# Fitting a minibinder to an Aha1 family protein

How can a small helical protein grip a surface where oily side chains lie among charged ones? It must cover the nonpolar patches without depriving nearby polar groups of water or bonding partners. That is the problem posed by this target, an Activator of Hsp90 ATPase 1 family protein from the Microgenomates group, possibly a single domain of it.

Target sequence: MSVIRQSYIIHGTVGKVWEAMMDPAGPTKLFREMARFKNLEIKPKKTWVQFCWMGKQTKPSRVQISLTYENQRTYIDLLHEDVPDNDRDKINKLWKDSYFGPLRDWVERNSPVVRVGFGY

Starting binder, 70 residues: SEEALRRFRQALAEALEKVYGEDFSEVLGMSADELMAALKIVAYDPKKFDKVYPIVDPALEDYLFGEEDQ

Predicted structure:
């Protein structure tokens, strides 16, 4: 089993970051659709702990997202434990590209994404 | 795998055509990164995404997490 650790700094309030993370239609939607989750602990604007199943997993992995607000910036720490070894690098990339990247873009830009235009 | 990627391309092109009512055959020439970027763009429109994702989901999961022959 593998572990994923990631850290991010988002230039925005912890409230805005948390609201965007919790919104079912928010910027993390693509990642959340690729997984099934069960909430274990929710401390608003501080900690979100979930079991996570991706792909053909029968045993859940454990996701902890921790937020800290300091100096007008939100610091995010991801700890994802019990990740299948064969999927570790793929899931690590998905966190960056489909979860935290879009989250940071949304919070820091305040702009909705333009409609779909492939190849444009 | 290349076969899984080809199926993912085909599924996404079909889903987008069905949902948007336009030709999306250009998707058939996209790289894996471009396919994922296209899905991220669709995901910013929840109503469309909810119609696209179920069509793409099996092929996407096979591409990302499918067992190779091993």
């Amino acid at each position: 089993m593998s572990v994923i650790r990631q850290s991010y700094i988002i230039h925005g309030t912890v409230g805005k970051v948390w609201e965007a993370m919790m919104d079912p239609a928010g910027p993390t939607k693509l990642f959340r659709e690729m997984a099934r989750f069960k909430n274990l602990e929710i401390k608003p604007k501080k900690t979100w702990v979930q079991f996570c199943w991706m792909g053909k997993q029968t045993k859940p992995s454990r996701v902890q997202i921790s937020l800290t607000y300091e100096n007008q910036r939100t610091y995010i720490d991801l700890l994802h434990e019990d990740v299948p070894d064969n999927d570790r690098d793929k899931i690590n990339k998905l966190w960056k590209d489909s979860y935290f990247g879009p989250l940071r873009d949304w919070v820091e830009r305040n702009s909705p994404v333009v409609r779909v235009g492939f190849g444009y | 795998s290349e076969e899984a990627l080809r199926r993912f391309r085909q599924a996404l092109a079909e889903a987008l055509e069905k949902v948007y009512g336009e030709d999306f055959s250009e998707v058939l020439g996209m790289s894996a990164d471009e396919l994922m970027a296209a899905l991220k763009i669709v995901a910013y429109d929840p109503k469309k995404f909810d119609k696209v994702y179920p069509i793409v989901d099996p092929a996407l999961e096979d591409y990302l997490f499918g067992e190779e022959d091993q």

Nothing here is measured by experiment: all structures and binding effects are computational predictions. Each variant carries substitutions in the binder and is compared with the incumbent, the best design so far.

## F24Y

Problem: What does adding a hydroxyl to this loop residue do?

Solution: Predicted binding is essentially unchanged, and the starting design stays. Phe24 rests against the target's Phe118. Tyrosine keeps the aromatic ring, but the variant cannot be placed reliably, so the contact's fate is unknown.

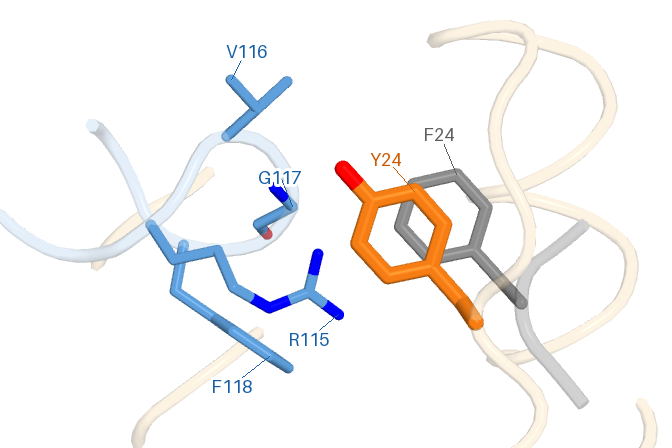
F24Y beside the target's Val116 and Phe118, with the old side chain gray, the new one orange and target residues blue. Here and below, any dashes link polar atoms that lie close in one sampled model; the text follows the consensus of the predictions, so the two can differ.

## L16R

Problem: How does a positive charge fare in helix 1?

Solution: Predicted affinity falls. Leu16 has no stable target contact, and the variant's pose is uncertain. Arginine may disturb the binder's own packing.

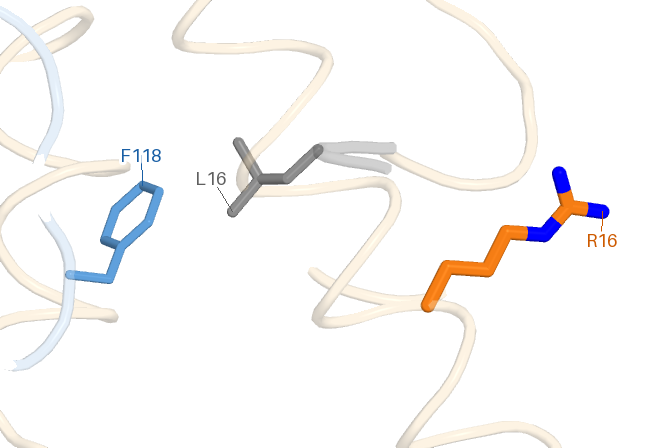
L16R, overlaid on the earlier pose, near the target's Phe118.

## Y20W/E22Q/A38L/F65T

Problem: What follows from two larger side chains, a neutralized acid and a lost ring?

Solution: The variant is inferior by the score. In the incumbent, Tyr20 meets the target's Val116, Glu22 grazes Arg115, Ala38 meets Phe118, and Phe65 lies across Met54, Gly55, Asp87 and Ile91. Threonine could hardly cover that patch, but without a dependable pose or separate tests, no one substitution can be blamed.

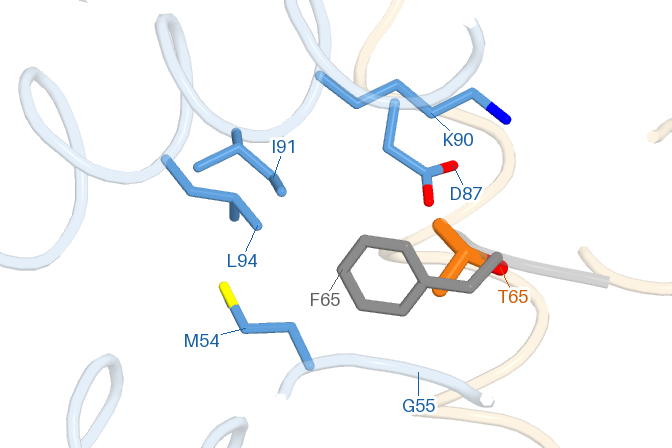
F65T, overlaid on the earlier pose, with the target's Met54, Gly55, Asp87 and Ile91.

## D50E

Problem: Does it matter if this helix 4 acid grows by one carbon?

Solution: Predicted binding is reduced. Asp50 forms a salt bridge with the target's Lys29 while lying near the like-charged Glu33. Extra length might upset that balance, though the new pose is too uncertain to tell.

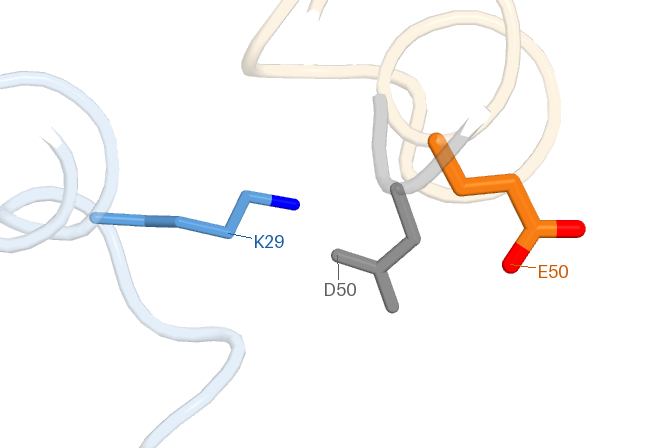
D50E with the target's Lys29.

## K40R

Problem: Can arginine stand in for lysine in helix 3?

Solution: Predicted affinity falls. Lys40 lies against the target's Pro102. Arginine's broad, charged tip may suit that nonpolar ring poorly, but no reliable pose confirms it.

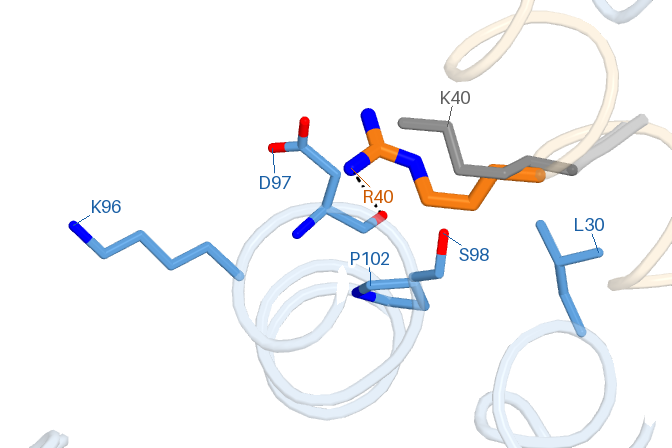
K40R near the target's Leu30, Asp97 and Pro102.

## I41V

Problem: What happens when this helix 3 residue loses a carbon?

Solution: Predicted binding is about the same, so the incumbent stands. Ile41 presses on the target's Val116, whereas valine only brushes Pro112 and Phe118. The original contact apparently contributes little.

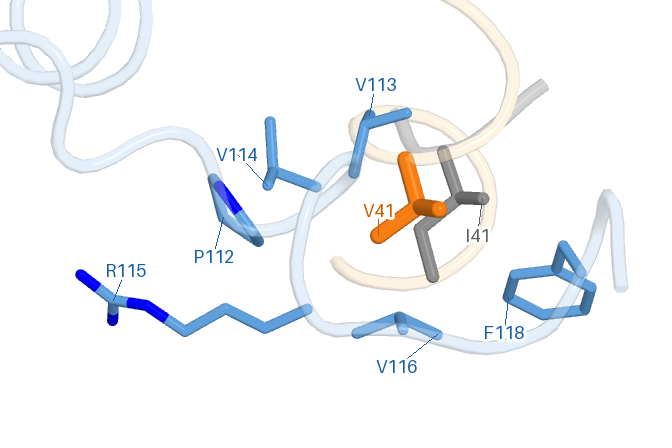
I41V beside the target's Pro112, Val116 and Phe118.

## L16M/M30N

Problem: How does the binder take a methionine added in helix 1 and another removed from a loop?

Solution: Predicted binding is reduced. The binder's Leu16 has no lasting target contact, while its Met30 rests on the target's Phe118. Polar asparagine is a less natural partner for that ring, but the pose is unresolved and either change could be responsible.

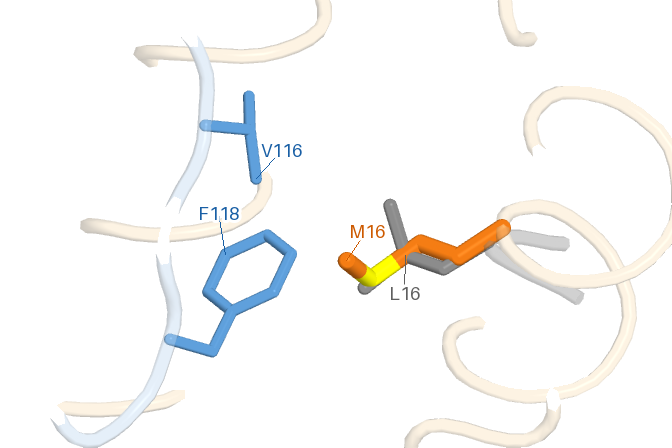
L16M, overlaid on the earlier pose, near the target's Val116 and Phe118.

## L60F

Problem: What does an aromatic ring do at this helix 4 position?

Solution: Predicted affinity falls. Leu60 nestles against the target's Met34. The variant has no trustworthy pose, but a rigid ring may be too bulky here.

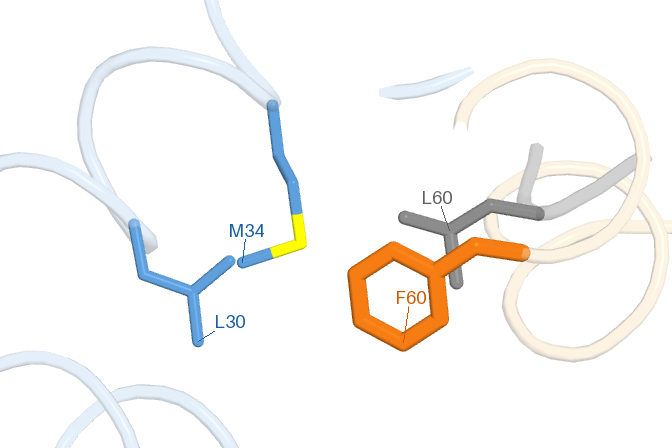
L60F with the target's Leu30 and Met34.

## R6Q/A13V/Y20F/Y53M

Problem: What comes of three changes in helix 1 and one in helix 4?

Solution: The combination is inferior by the score. Arg6 and Ala13 make no steady target contact. Tyr20 touches the target's Val116, and Tyr53 lies on Glu33 and hydrogen-bonds to its backbone. Both tyrosine hydroxyls disappear, but the uncertain pose leaves the cause open.

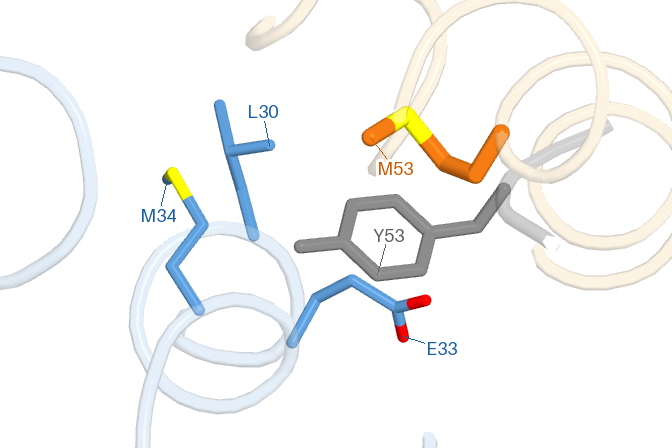
Y53M with the target's Leu30, Glu33 and Met34.

## A43Q/D57K

Problem: What do an amide in helix 3 and a charge reversal in helix 4 bring?

Solution: Predicted affinity rises sharply, and this variant becomes the incumbent. Ala43 scarcely reaches the target's Lys29 and Leu30. Gln43 hydrogen-bonds to the backbone of Pro27, Lys29 and Leu30 and also packs against Pro27. An amide can both donate and accept hydrogen bonds, which suits exposed backbone.

Asp57 has no steady contact, while Lys57 brings a complementary charge just within reach of the target's Glu33. The glutamine's bonds are the more visible explanation, but neither substitution is tested alone.

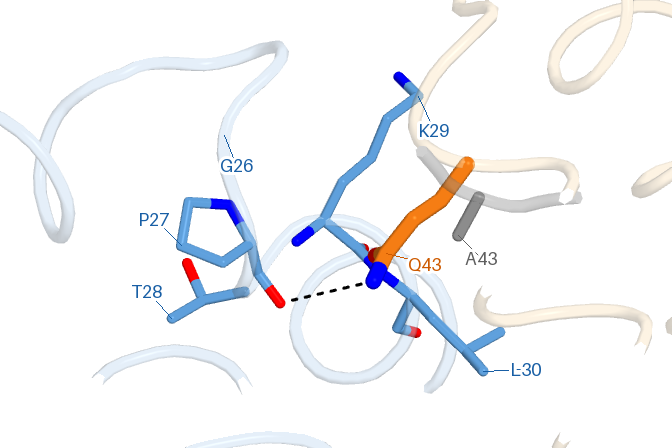
A43Q beside the target's Pro27, Thr28, Lys29 and Leu30.

## L60Y

Problem: How does tyrosine fare at position 60 in the new incumbent?

Solution: Predicted binding is greatly reduced. Leu60's fit against the target's Met34 gives way to an uncertain pose. Together with L60F, this suggests that rings fit badly here.

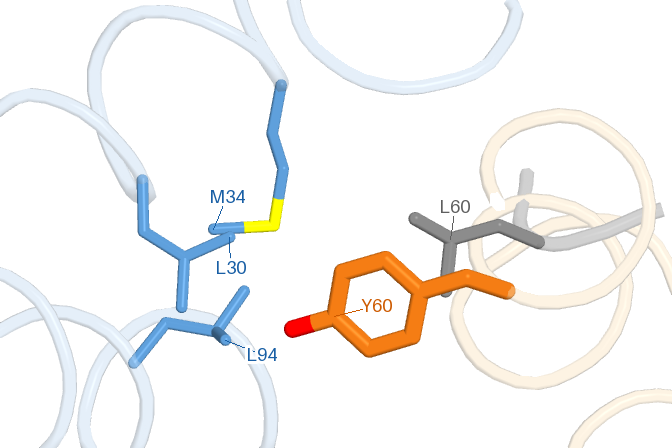
L60Y with the target's Leu30, Met34 and Leu94.

## K40L

Problem: What if position 40 gives up its charge?

Solution: Predicted binding is improved, and Leu40 is carried forward. In the incumbent, Lys40 hydrogen-bonds to the backbone of the target's Asp97. Leucine instead packs between Leu30 and Pro102, although the binder's Tyr44 loses contact with Pro27. Since arginine fared worse than lysine, this spot seems to prefer nonpolar packing to charge.

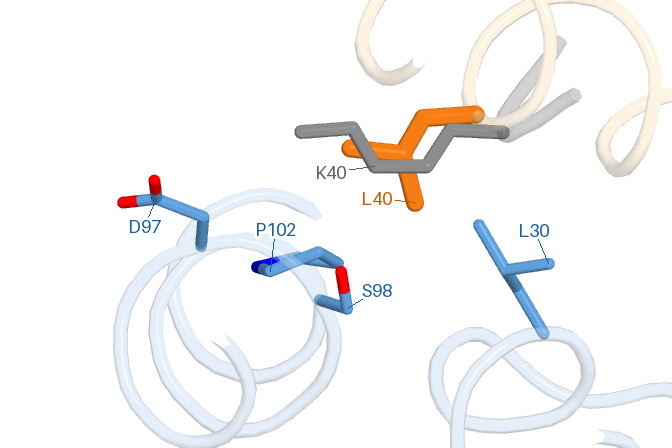
K40L with the target's Leu30, Asp97 and Pro102.

## F49N/Y53H/L60P/L64F

Problem: How does helix 4 respond to four simultaneous substitutions?

Solution: Predicted affinity falls steeply, and no pose is dependable. In the incumbent, Phe49 and Tyr53 cover the target's Lys29, Leu30 and Glu33, Leu60 meets Met34, and Leu64 touches Leu94 while its backbone bonds to Lys90. Asparagine and histidine offer less oily surface, and proline can break a helix. Any of these might contribute.

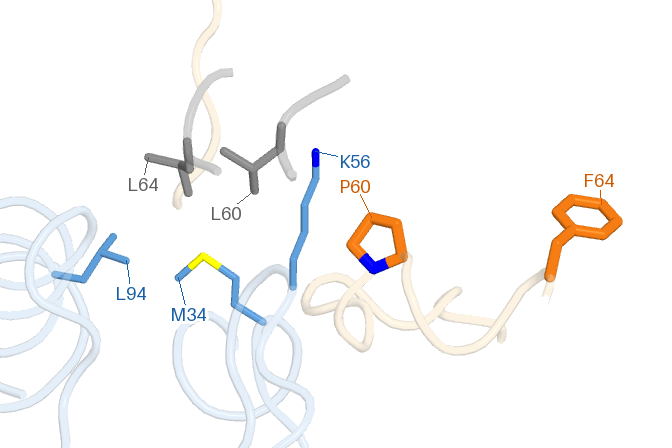
L64F and L60P, overlaid on the earlier pose, with the target's Met34, Lys56 and Leu94.

## D33H/F49L

Problem: What results from replacing an acid in helix 3 and a ring in helix 4?

Solution: The variant is far inferior by the score. The binder's Asp33 forms a salt bridge with the target's Lys93, despite the like-charged Asp97 nearby; histidine holds no steady contact. Leu49 keeps Phe49's contacts with the target's Lys29 and Leu30 but misses Glu33. The binder's Pro46 and Tyr53 newly reach Lys29 and Met34 respectively, apparently without compensating. Either loss could matter.

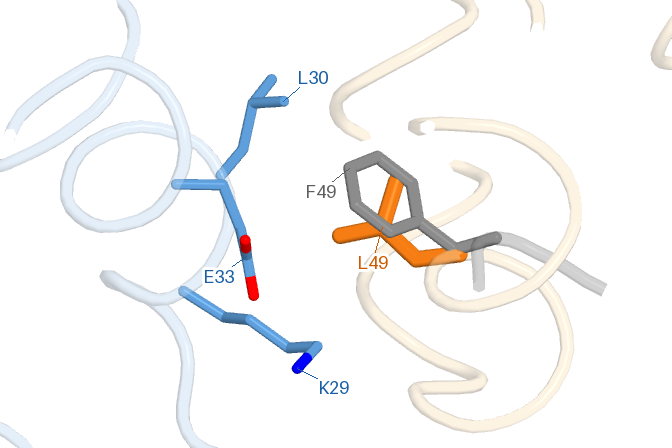
F49L with the target's Lys29, Leu30 and Glu33.

## E61M

Problem: What does methionine do in place of this helix 4 glutamate?

Solution: Predicted affinity rises, making this the incumbent. Glu61 only skims the target's Met34, whereas Met61 packs against it. A flexible, nonpolar chain probably covers that surface better than a carboxylate, which needs water.

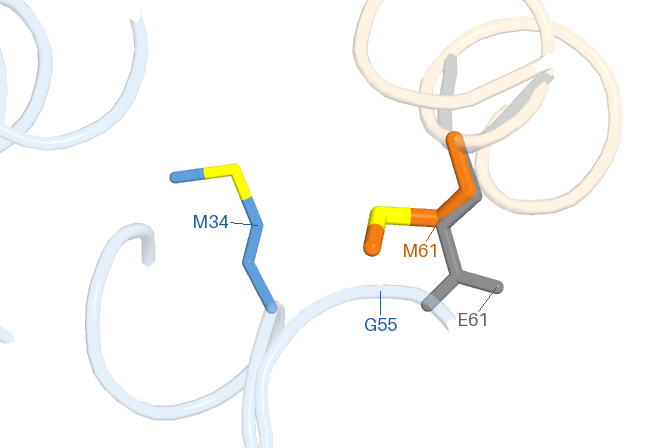
E61M with the target's Met34 and Gly55.

## L39V

Problem: Does side-chain length matter at this helix 3 position?

Solution: Predicted binding is reduced. Both leucine and valine touch the target's Leu30, but the binder's Met36 loses the target's Met34 while Leu40 gains Ser98. Valine, shorter and less suited to helices, may subtly alter how this helix sits.

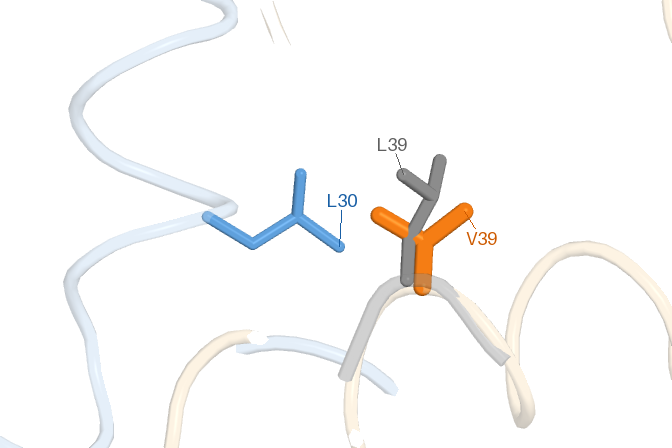
L39V with the target's Leu30.

## E3A/L35M/Y53M/L60M

Problem: What do an alanine and three methionines do together?

Solution: The variant is superior by the score, and all four substitutions are carried forward. Positions 3 and 35 have no steady target contact before or after. Met53 stays against the target's Glu33 but loses tyrosine's backbone hydrogen bond and its contact with Leu30. Met60, like leucine, meets the target's Met34.

Elsewhere, Lys57 now forms both a salt bridge and a backbone hydrogen bond with the target's Glu33, Met36 gains Leu30, and Leu64 loses Leu94. Lysine may be taking over the tyrosine's polar role. Y53M also appeared in an inferior combination, so the credit stays with the group.

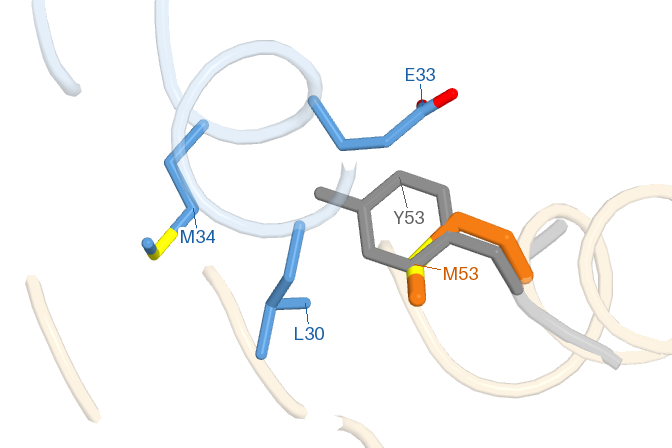
Y53M with the target's Leu30, Glu33 and Met34.

## K57Y

Problem: How does tyrosine compare with lysine at position 57?

Solution: Predicted affinity falls. Lys57's salt bridge and hydrogen bond to the target's Glu33 dwindle to a glancing contact, and Met53 moves from Glu33 to Leu30. A neutral ring apparently cannot replace the charge pairing.

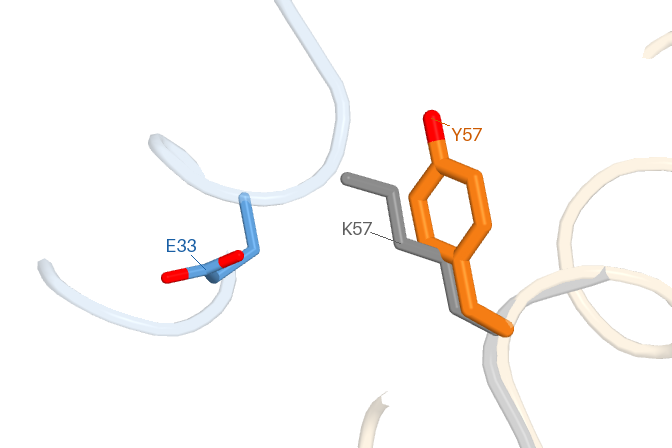
K57Y with the target's Glu33.

## L40M/F49I/D50K/L64F

Problem: What follows from three nonpolar swaps and a charge reversal?

Solution: Predicted binding is greatly reduced, and the pose shifts. Met40 retains leucine's contacts with the target's Leu30 and Pro102, and Phe64 adds Met34 and Leu94 while keeping the backbone bond to Lys90. However, Ile49 holds only Lys29, losing Leu30 and Glu33. Lys50 forfeits Asp50's salt bridge to Lys29, and Pro46 leaves the target's Ala25. The losses at 49 and 50 are plausible causes, though neither is isolated.

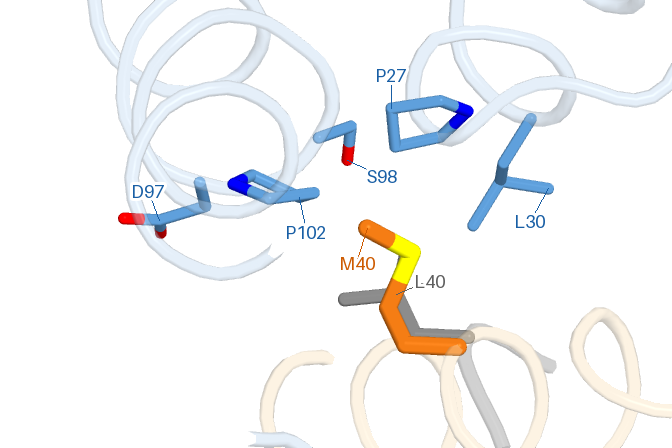
L40M with the target's Pro27, Leu30 and Pro102.

## What the target wants

The best design is E3A/L35M/K40L/A43Q/Y53M/D57K/L60M/E61M. It is far superior to the start by the score, and its interface is confidently predicted.

Final sequence: SEAALRRFRQALAEALEKVYGEDFSEVLGMSADEMMAALLIVQYDPKKFDKVMPIVKPAMMDYLFGEEDQ

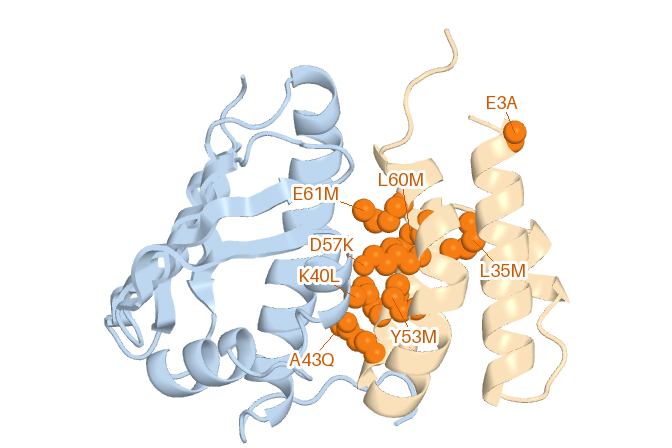
The final complex, with the target pale blue, the binder pale orange and side chains that differ from the start as orange spheres.

The predictions favor nonpolar coverage of the target's Leu30 and Met34 by helices 3 and 4. The binder's Leu39 and Leu40 meet Leu30, with Leu40 also reaching Pro102. Met60 and Met61 meet Met34, and Met36 spans both target residues. Phe49 covers the target's Lys29, Leu30 and Glu33, while Phe65 covers the patch around Met54 and Ile91. Every variant replacing either ring is inferior, though always with other changes present.

Around this core, the predictions favor matched polar partners: Gln43 for the backbone of the target's Pro27 and Leu30, Lys57 for its Glu33, Asp50 for its Lys29, and Asp33 for its Lys93. The early contacts with the target's Val116 and Phe118 are absent from the final interface.

They disfavor aromatic rings at binder positions 57 and 60, positive charge at 16 and 40, a shorter side chain at 39 and a longer acid at 50.